The binder covered a patch of a bacterial Rieske domain-containing protein made mostly of loops, with a little strand and helix alongside. The patch combined exposed hydrophobic side chains, two histidines and several acidic residues. The binder was a 90-residue minibinder that met this surface with its first two helices.

Target sequence: MSTGNMVDVARAGDLAPNRALKIEVESQDIALVRCDEGFFAIGNRCSHADVDLSEGEVEGCAIECWLHGSQFDLRTGEPLSLPALQPVPIYRVDVVGDGDDARVWIDPTPQLHSSSE

Starting binder sequence: SEEEFWELHDEYSEEIKEEAERKSLEFKRGFREMIRELRRMVMEEPNATDERIRRLFERFMREQAEEMTERMRRIFRRMLERFQEWVRRQ

Predicted complex (target, then binder):
Amino acid sequence: MSTGNMVDVARAGDLAPNRALKIEVESQDIALVRCDEGFFAIGNRCSHADVDLSEGEVEGCAIECWLHGSQFDLRTGEPLSLPALQPVPIYRVDVVGDGDDARVWIDPTPQLHSSSE
Amino acid sequence: SEEEFWELHDEYSEEIKEEAERKSLEFKRGFREMIRELRRMVMEEPNATDERIRRLFERFMREQAEEMTERMRRIFRRMLERFQEWVRRQ
């Protein structure tokens, strides 16, 4: 379900594999993350500490906070390891076009988690 | 317990954030790896010692020496001593 407010935020080729980029959309800090499964968007603020998740390590389909090492699932936003106990928001991402020139669009309305919360 | 580990880590988190927030991604990765190894030593190994913990912190500080300020060294030395004390009481 779309809000009709998808925002074009990046060129796909500008984000290297297994990297994240800090994006500000409608006054929200969002981590746009590229992993082997594609592009994902999650809230950029680690739920345990006030640091940018975009500065963490991308490993598989997860990102790890640099300060405490909490891992978050990129598909669901759920913490995969302590000390984080709360999920981060997730956002719908559409990639339009092919290859490096494809455009990455984000719906800034946080999505409902499809797993437990 | 692991909760005690993270509570002890949290005693230093704000100071670490303030000093390290603007450092490189390599610095942050090094710190994360140090904390991951510290947790493993103290939670999963039966014979963590003052010397092993000291070597871990000293390696981190040596590897990141170019970005490491004297204030950061003092924070990490205090943290090192605090974790050594905690392990000894285990």

At the start, helix 1 ran past target L82, P83, H68, H48, L67, D50 and V51. Helix 2 faced target E55, E57 and E64, and both helices touched target W66 and L67. All structures and changes in binding described here came from computation, and none was checked by experiment. Each variant was made from, and compared with, the best design up to that point, called the working design.

## R29W

Binder R29, on helix 2, only grazed target E57. Replacing it with tryptophan was predicted to improve binding, and the variant became the working design. W29 lay against target G56 and E57 and formed a hydrogen bond to the backbone of target E55. Glycine leaves the main chain exposed, which probably suited a flat ring carrying its own hydrogen-bond donor.

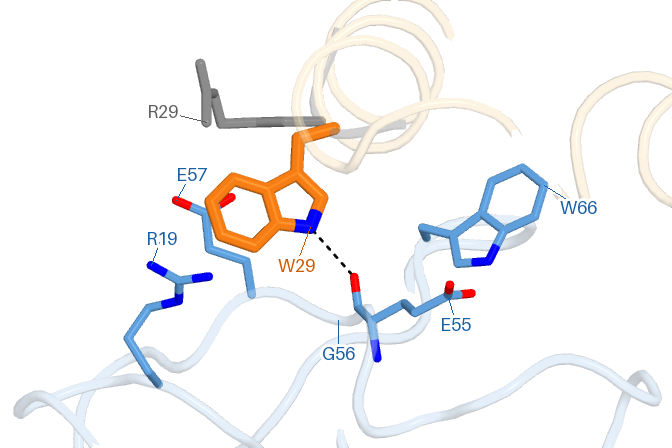
R29W near target E55, G56 and E57, with the old side chain in gray, the new one in orange and target residues in blue. Dashes in these pictures mark polar contacts in a single prediction; the text goes by what most predictions agree on, which may be fewer bonds.

## K17A

On helix 1, K17 touched target D50 and V51, making both a salt bridge and a backbone hydrogen bond with D50. With alanine there, computed binding was essentially unchanged, and lysine stayed. A17 only brushed the target. Elsewhere, binder I16 gained contact with target W66, while binder R32 lost its salt bridge to target E57. The lysine's polar contacts may have been worth little, or the new packing may have offset their loss.

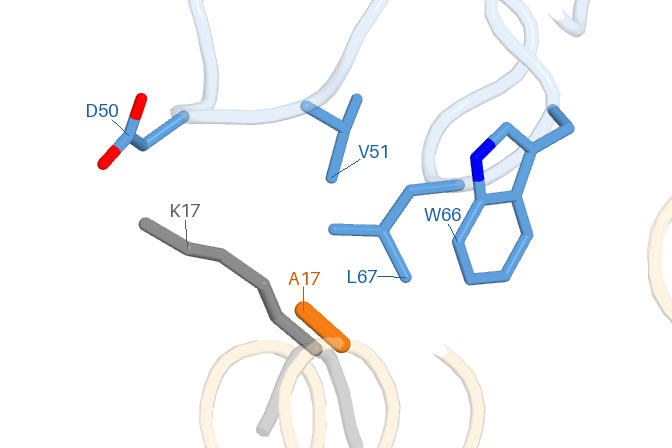
K17A beside target D50, V51, W66 and L67.

## I16F

This mutation put an aromatic ring in place of I16, a helix 1 residue resting on target L67. Predicted affinity decreased, so it was dropped. F16 still touched L67 but found no additional partner, suggesting that the ring fitted this spot less well than isoleucine.

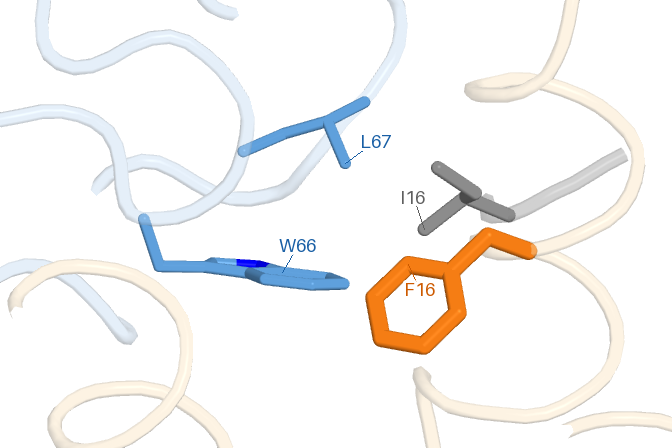
I16F with target W66 and L67.

## R32A

R32, on helix 2, formed salt bridges with target E57 and E64 and lay against target E64 and W66. Cutting it back to alanine gave a predicted gain, and the mutation joined R29W in the working design. A32 kept only the contact with W66. Exposed salt bridges can return little once the cost of shedding water and fixing a long side chain is paid, and a methyl group may have sat more easily against the ring.

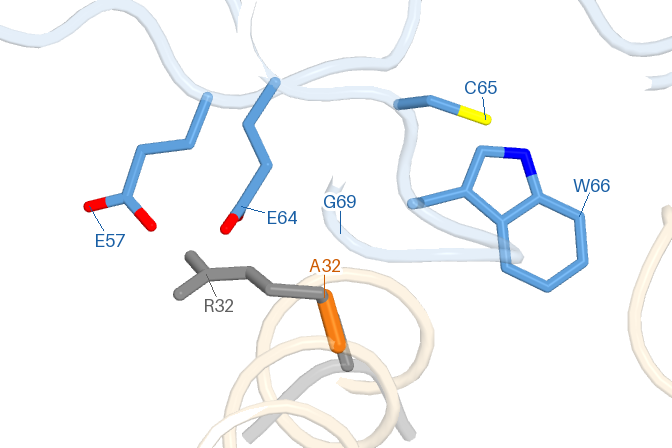
R32A among target E57, E64 and W66.

## S13A

S13, on helix 1, was by then only in marginal contact with target L67 and H68. Alanine made no clear difference to predicted binding and was not adopted. A13 settled against L67, but that small nonpolar contact apparently added little.

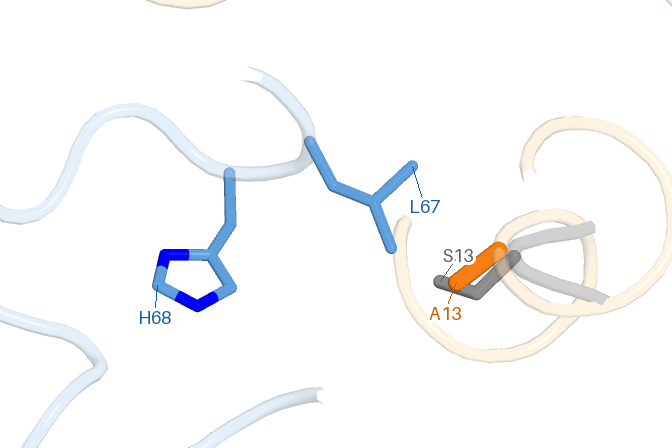
S13A next to target L67 and H68.

## D10I

Helix 1 residue D10 had hydrogen-bonded to target H48 and H68 at the start, but merely skimmed them in the working design. The change to isoleucine was computed to be unfavorable and was discarded. I10 was just as loosely engaged, so the contacts did not explain the result. A polar residue may suit the neighborhood of the histidines better.

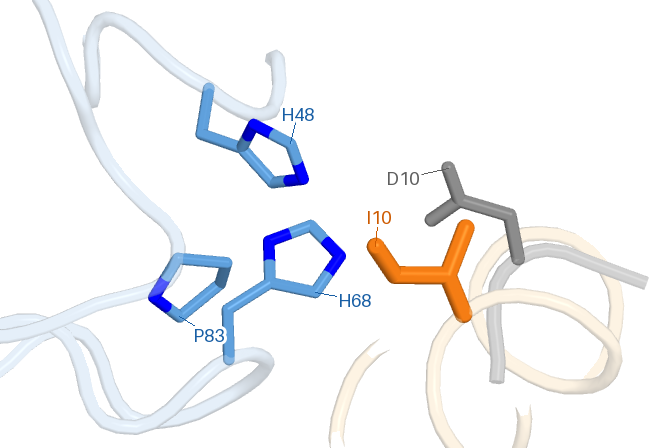
D10I near target H48, H68 and P83.

## K28A

K28 reached from helix 2 to lie against target E55 and W66, forming a salt bridge with E55. When it was shortened to alanine, computed binding went down sharply, and K28 was retained. The variant could not be placed reliably on the target. Alanine presumably lacked both the reach to cover the tryptophan and the charge to pair with the glutamate.

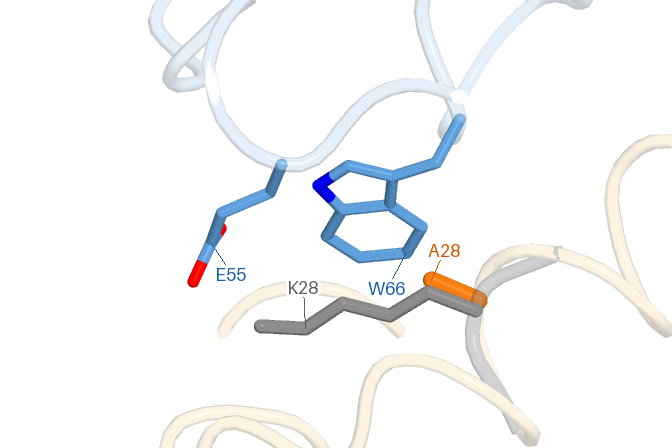
K28A laid onto the earlier design's pose, with target E55 and W66.

## I35V

I35, on helix 2, lightly touched target L67 and H68. Valine left predicted affinity about where it was, and the working design did not change. V35 kept only a faint contact with H68, consistent with a peripheral position that could spare a carbon.

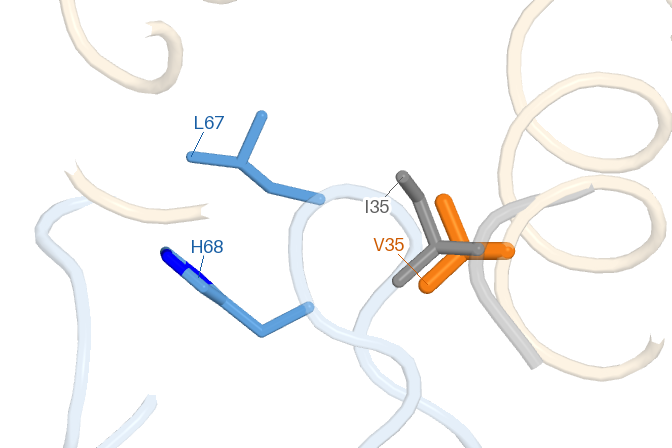
I35V near target L67 and H68.

## W6I and K28F

Two mutations were combined. W6, on helix 1, lay against target H68, L82 and P83, while K28 met target E55 and W66. The pair brought a large predicted loss and was rejected. No dependable bound structure emerged. Losing the lysine might have been enough, given K28A, so the effect of removing the broad W6 ring remained unknown.

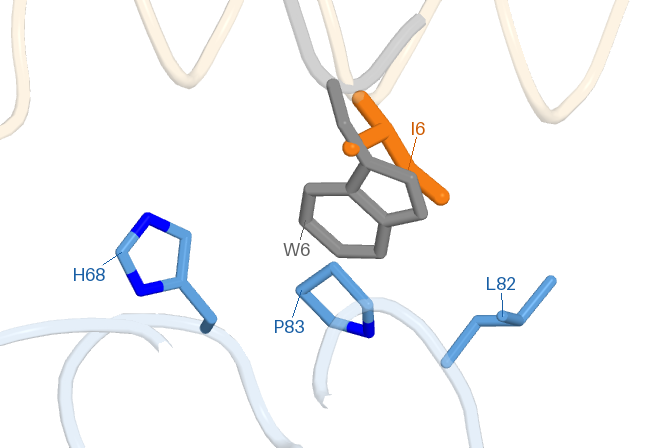
W6I, one of the two mutations, with target H68, L82 and P83.

## K17Q and A20E

Both sites were on helix 1, where K17 engaged target D50 and V51 and A20 sat against target W66. Together the mutations were predicted to impair binding, and neither was kept. Q17 preserved the backbone hydrogen bond to D50 and the V51 contact but not the salt bridge, and E20 still touched W66. Since K17A had been tolerated, the new carboxylate beside a hydrophobic ring on an acidic surface was the likelier cause, though it was not tested alone.

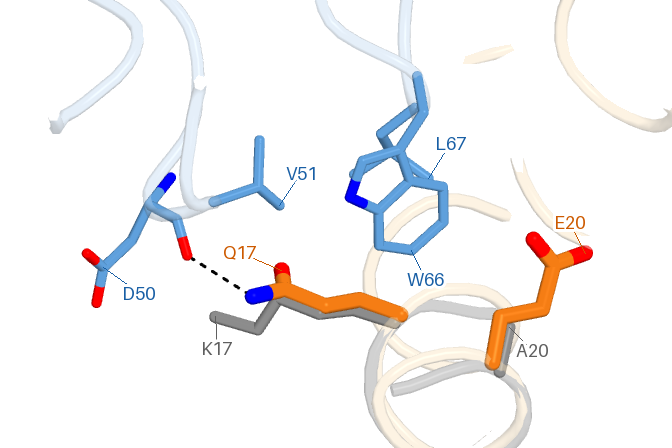
K17Q and A20E with target D50, V51, W66 and L67.

## F31Y

F31, on helix 2, rested on target W66 and L67. Adding a hydroxyl was computed to be roughly neutral, and phenylalanine remained. Y31 held the same contacts, and binder S13 now lay against L67 too. The ring common to both residues was probably what mattered.

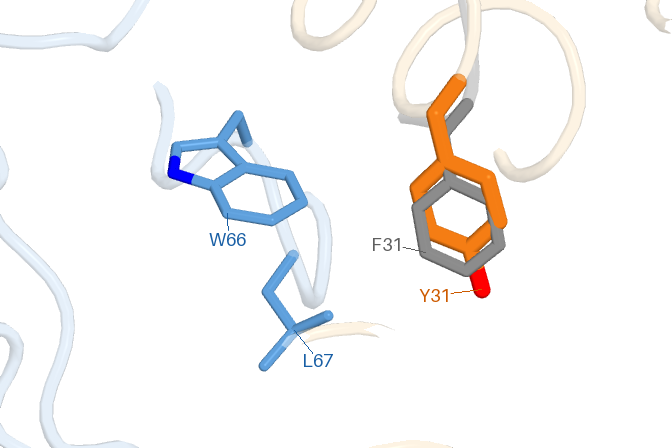
F31Y against target W66 and L67.

## K28R

Here arginine replaced the lysine that bridged to target E55 and lay along target W66. Computed binding went down, and the variant was set aside. R28 made the same set of contacts, salt bridge included, so these offered no explanation. The wider guanidinium group may have fitted less neatly than lysine's compact tip.

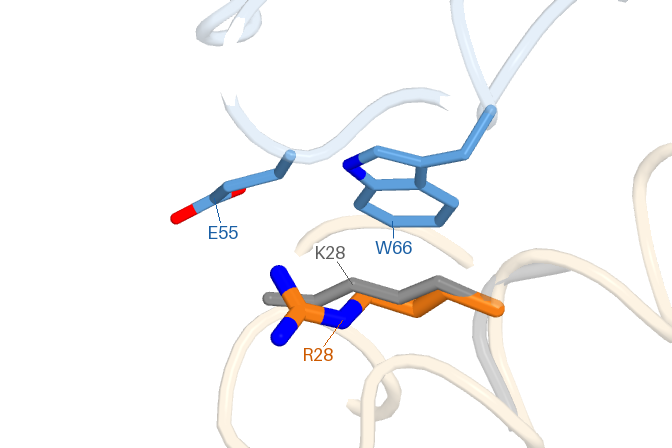
K28R with target E55 and W66.

## I16M

I16, in contact with target L67, was changed to methionine. The result was a predicted loss, and isoleucine stayed. M16 still reached L67. As with phenylalanine, a longer side chain gained no new partner, hinting that the compact, branched shape of isoleucine was the better match.

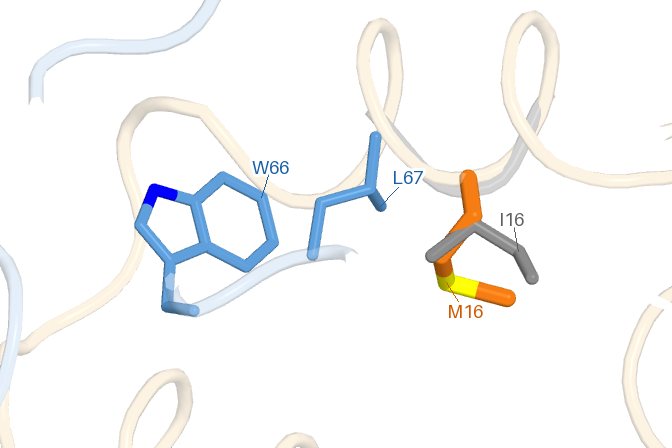
I16M beside target W66 and L67.

## K28V

Valine took the place of K28, which contacted target E55 and W66. Predicted affinity decreased steeply, and the mutation was not carried forward. The binder's position on the target became uncertain. Like alanine, valine was short and uncharged, and its extra hydrophobic bulk seemed to be no substitute.

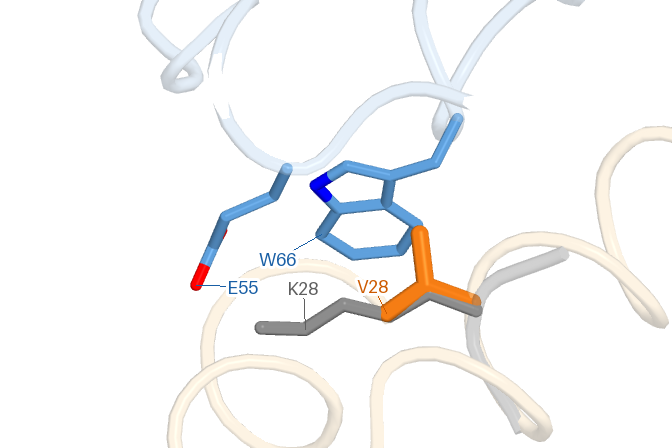
K28V laid onto the earlier design's pose, near target E55 and W66.

## R36I

R36, farther along helix 2, formed a salt bridge with target E64. Isoleucine there was computed to be strongly unfavorable and was rejected. No trustworthy binding arrangement was found. With R32 already gone, R36 had supplied the only remaining salt bridge to E64, which may have helped anchor this end of the helix.

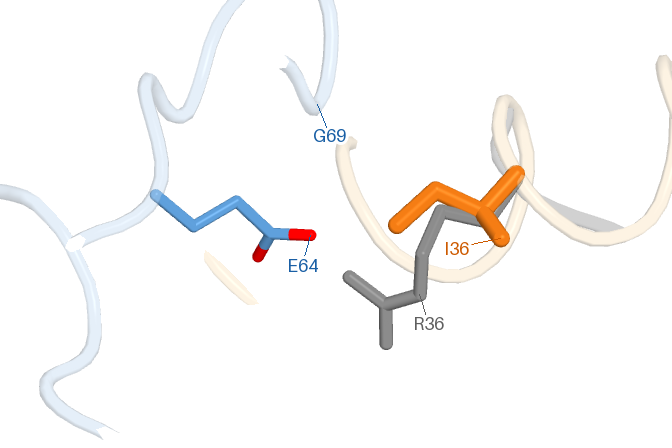
R36I laid onto the earlier design's pose, with target E64 and G69.

## I16L and K28N

This variant altered both I16, which touched target L67, and K28, which touched target E55 and W66. It was predicted to impair binding severely, and the working design stood. The complex could not be modelled with confidence. A short, neutral asparagine at 28 fitted the earlier pattern, but the share due to leucine could not be separated.

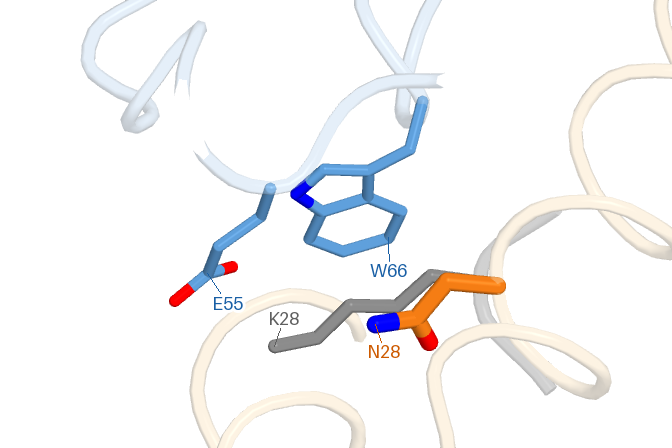
K28N, one of the two mutations, with target E55 and W66.

## W29D

W29 covered target G56 and E57 and hydrogen-bonded to the backbone of target E55. With aspartate, predicted affinity decreased, so tryptophan was retained. D29 hardly reached target R19 and E55, although binder R36 picked up a salt bridge to target E57. Losing the ring and its hydrogen bond, while adding negative charge near two glutamates, probably outweighed that new pairing.

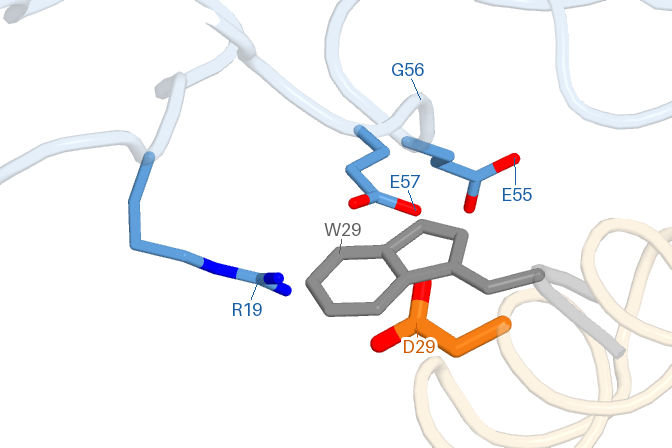
W29D near target R19, E55, G56 and E57.

## A20Q and E21D

Of these helix 1 neighbors, A20 sat against target W66 and E21 just brushed target E55. Mutating both sent computed binding far down, and neither change was adopted. Q20 and D21 kept the same contacts, leaving the cause unclear. Glutamine may have crowded W66, or aspartate, a poor helix former, may have unsettled the helix.

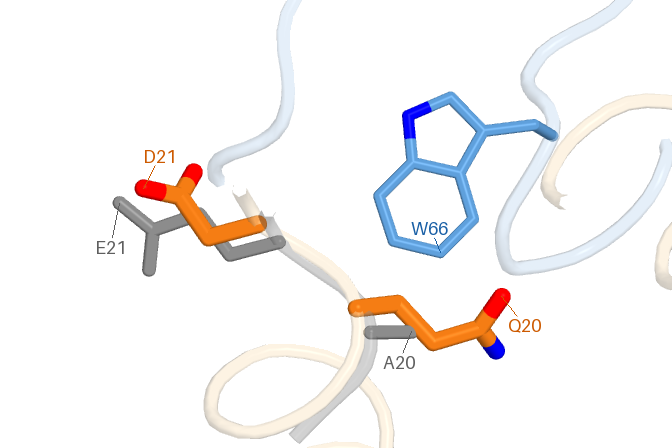
A20Q and E21D, with target W66.

## E33K and R36K

Two helix 2 residues became lysine: E33, which had no consistent target contact, and R36, the partner of target E64. The combination was computed to be favorable and became the working design. K36 kept the salt bridge and also lay against E64, while K33 came faintly into contact with target E57. Closer packing at 36 or the charge reversal at 33 could have helped on this acidic surface, but neither was tested separately.

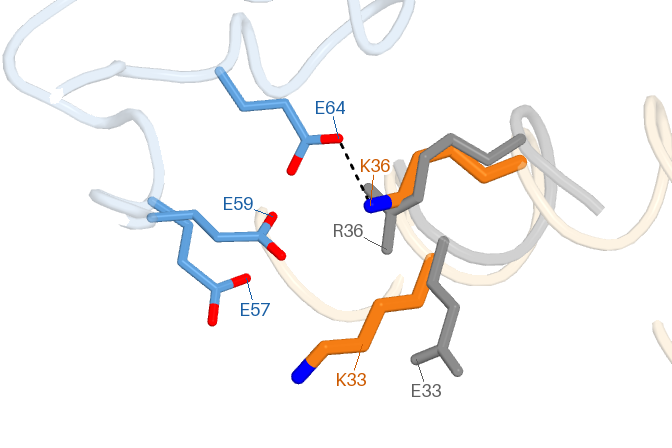
E33K and R36K facing target E57, E59 and E64.

## The resulting design

The best design overall carried R29W, R32A, E33K and R36K. Its predicted binding was far better than that of the starting design, and its interface was modelled with confidence.

Final binder sequence: SEEEFWELHDEYSEEIKEEAERKSLEFKWGFAKMIKELRRMVMEEPNATDERIRRLFERFMREQAEEMTERMRRIFRRMLERFQEWVRRQ

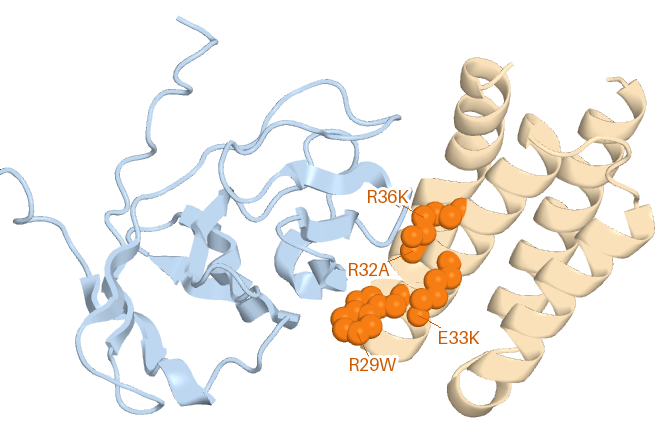
The whole final complex, with the target in pale blue, the binder in pale orange and side chains that differ from the start as orange spheres.

## What the predictions favor

The predictions favored nonpolar cover for target W66 and L67, flanked by well-placed positive charges. On the binder, that meant isoleucine at 16, phenylalanine or tyrosine at 31, and alanine at 32. Alanine at 20 also looked the safer choice, although it was only changed in pairs. Tryptophan at 29 suited the exposed backbone around target E55 and G56.

Lysine at 28, spanning target E55 and W66, was preferred even over arginine, and position 36 called for a positive residue facing target E64. Not every salt bridge counted, as those from positions 17 and 32 could be removed without a predicted loss. Binder E2, W6, H9 and L25 completed the interface, but their individual contributions were not tested.

The changes to avoid, according to the predictions, were uncharged residues at 28, isoleucine at 10 or 36, phenylalanine or methionine at 16, and aspartate at 29.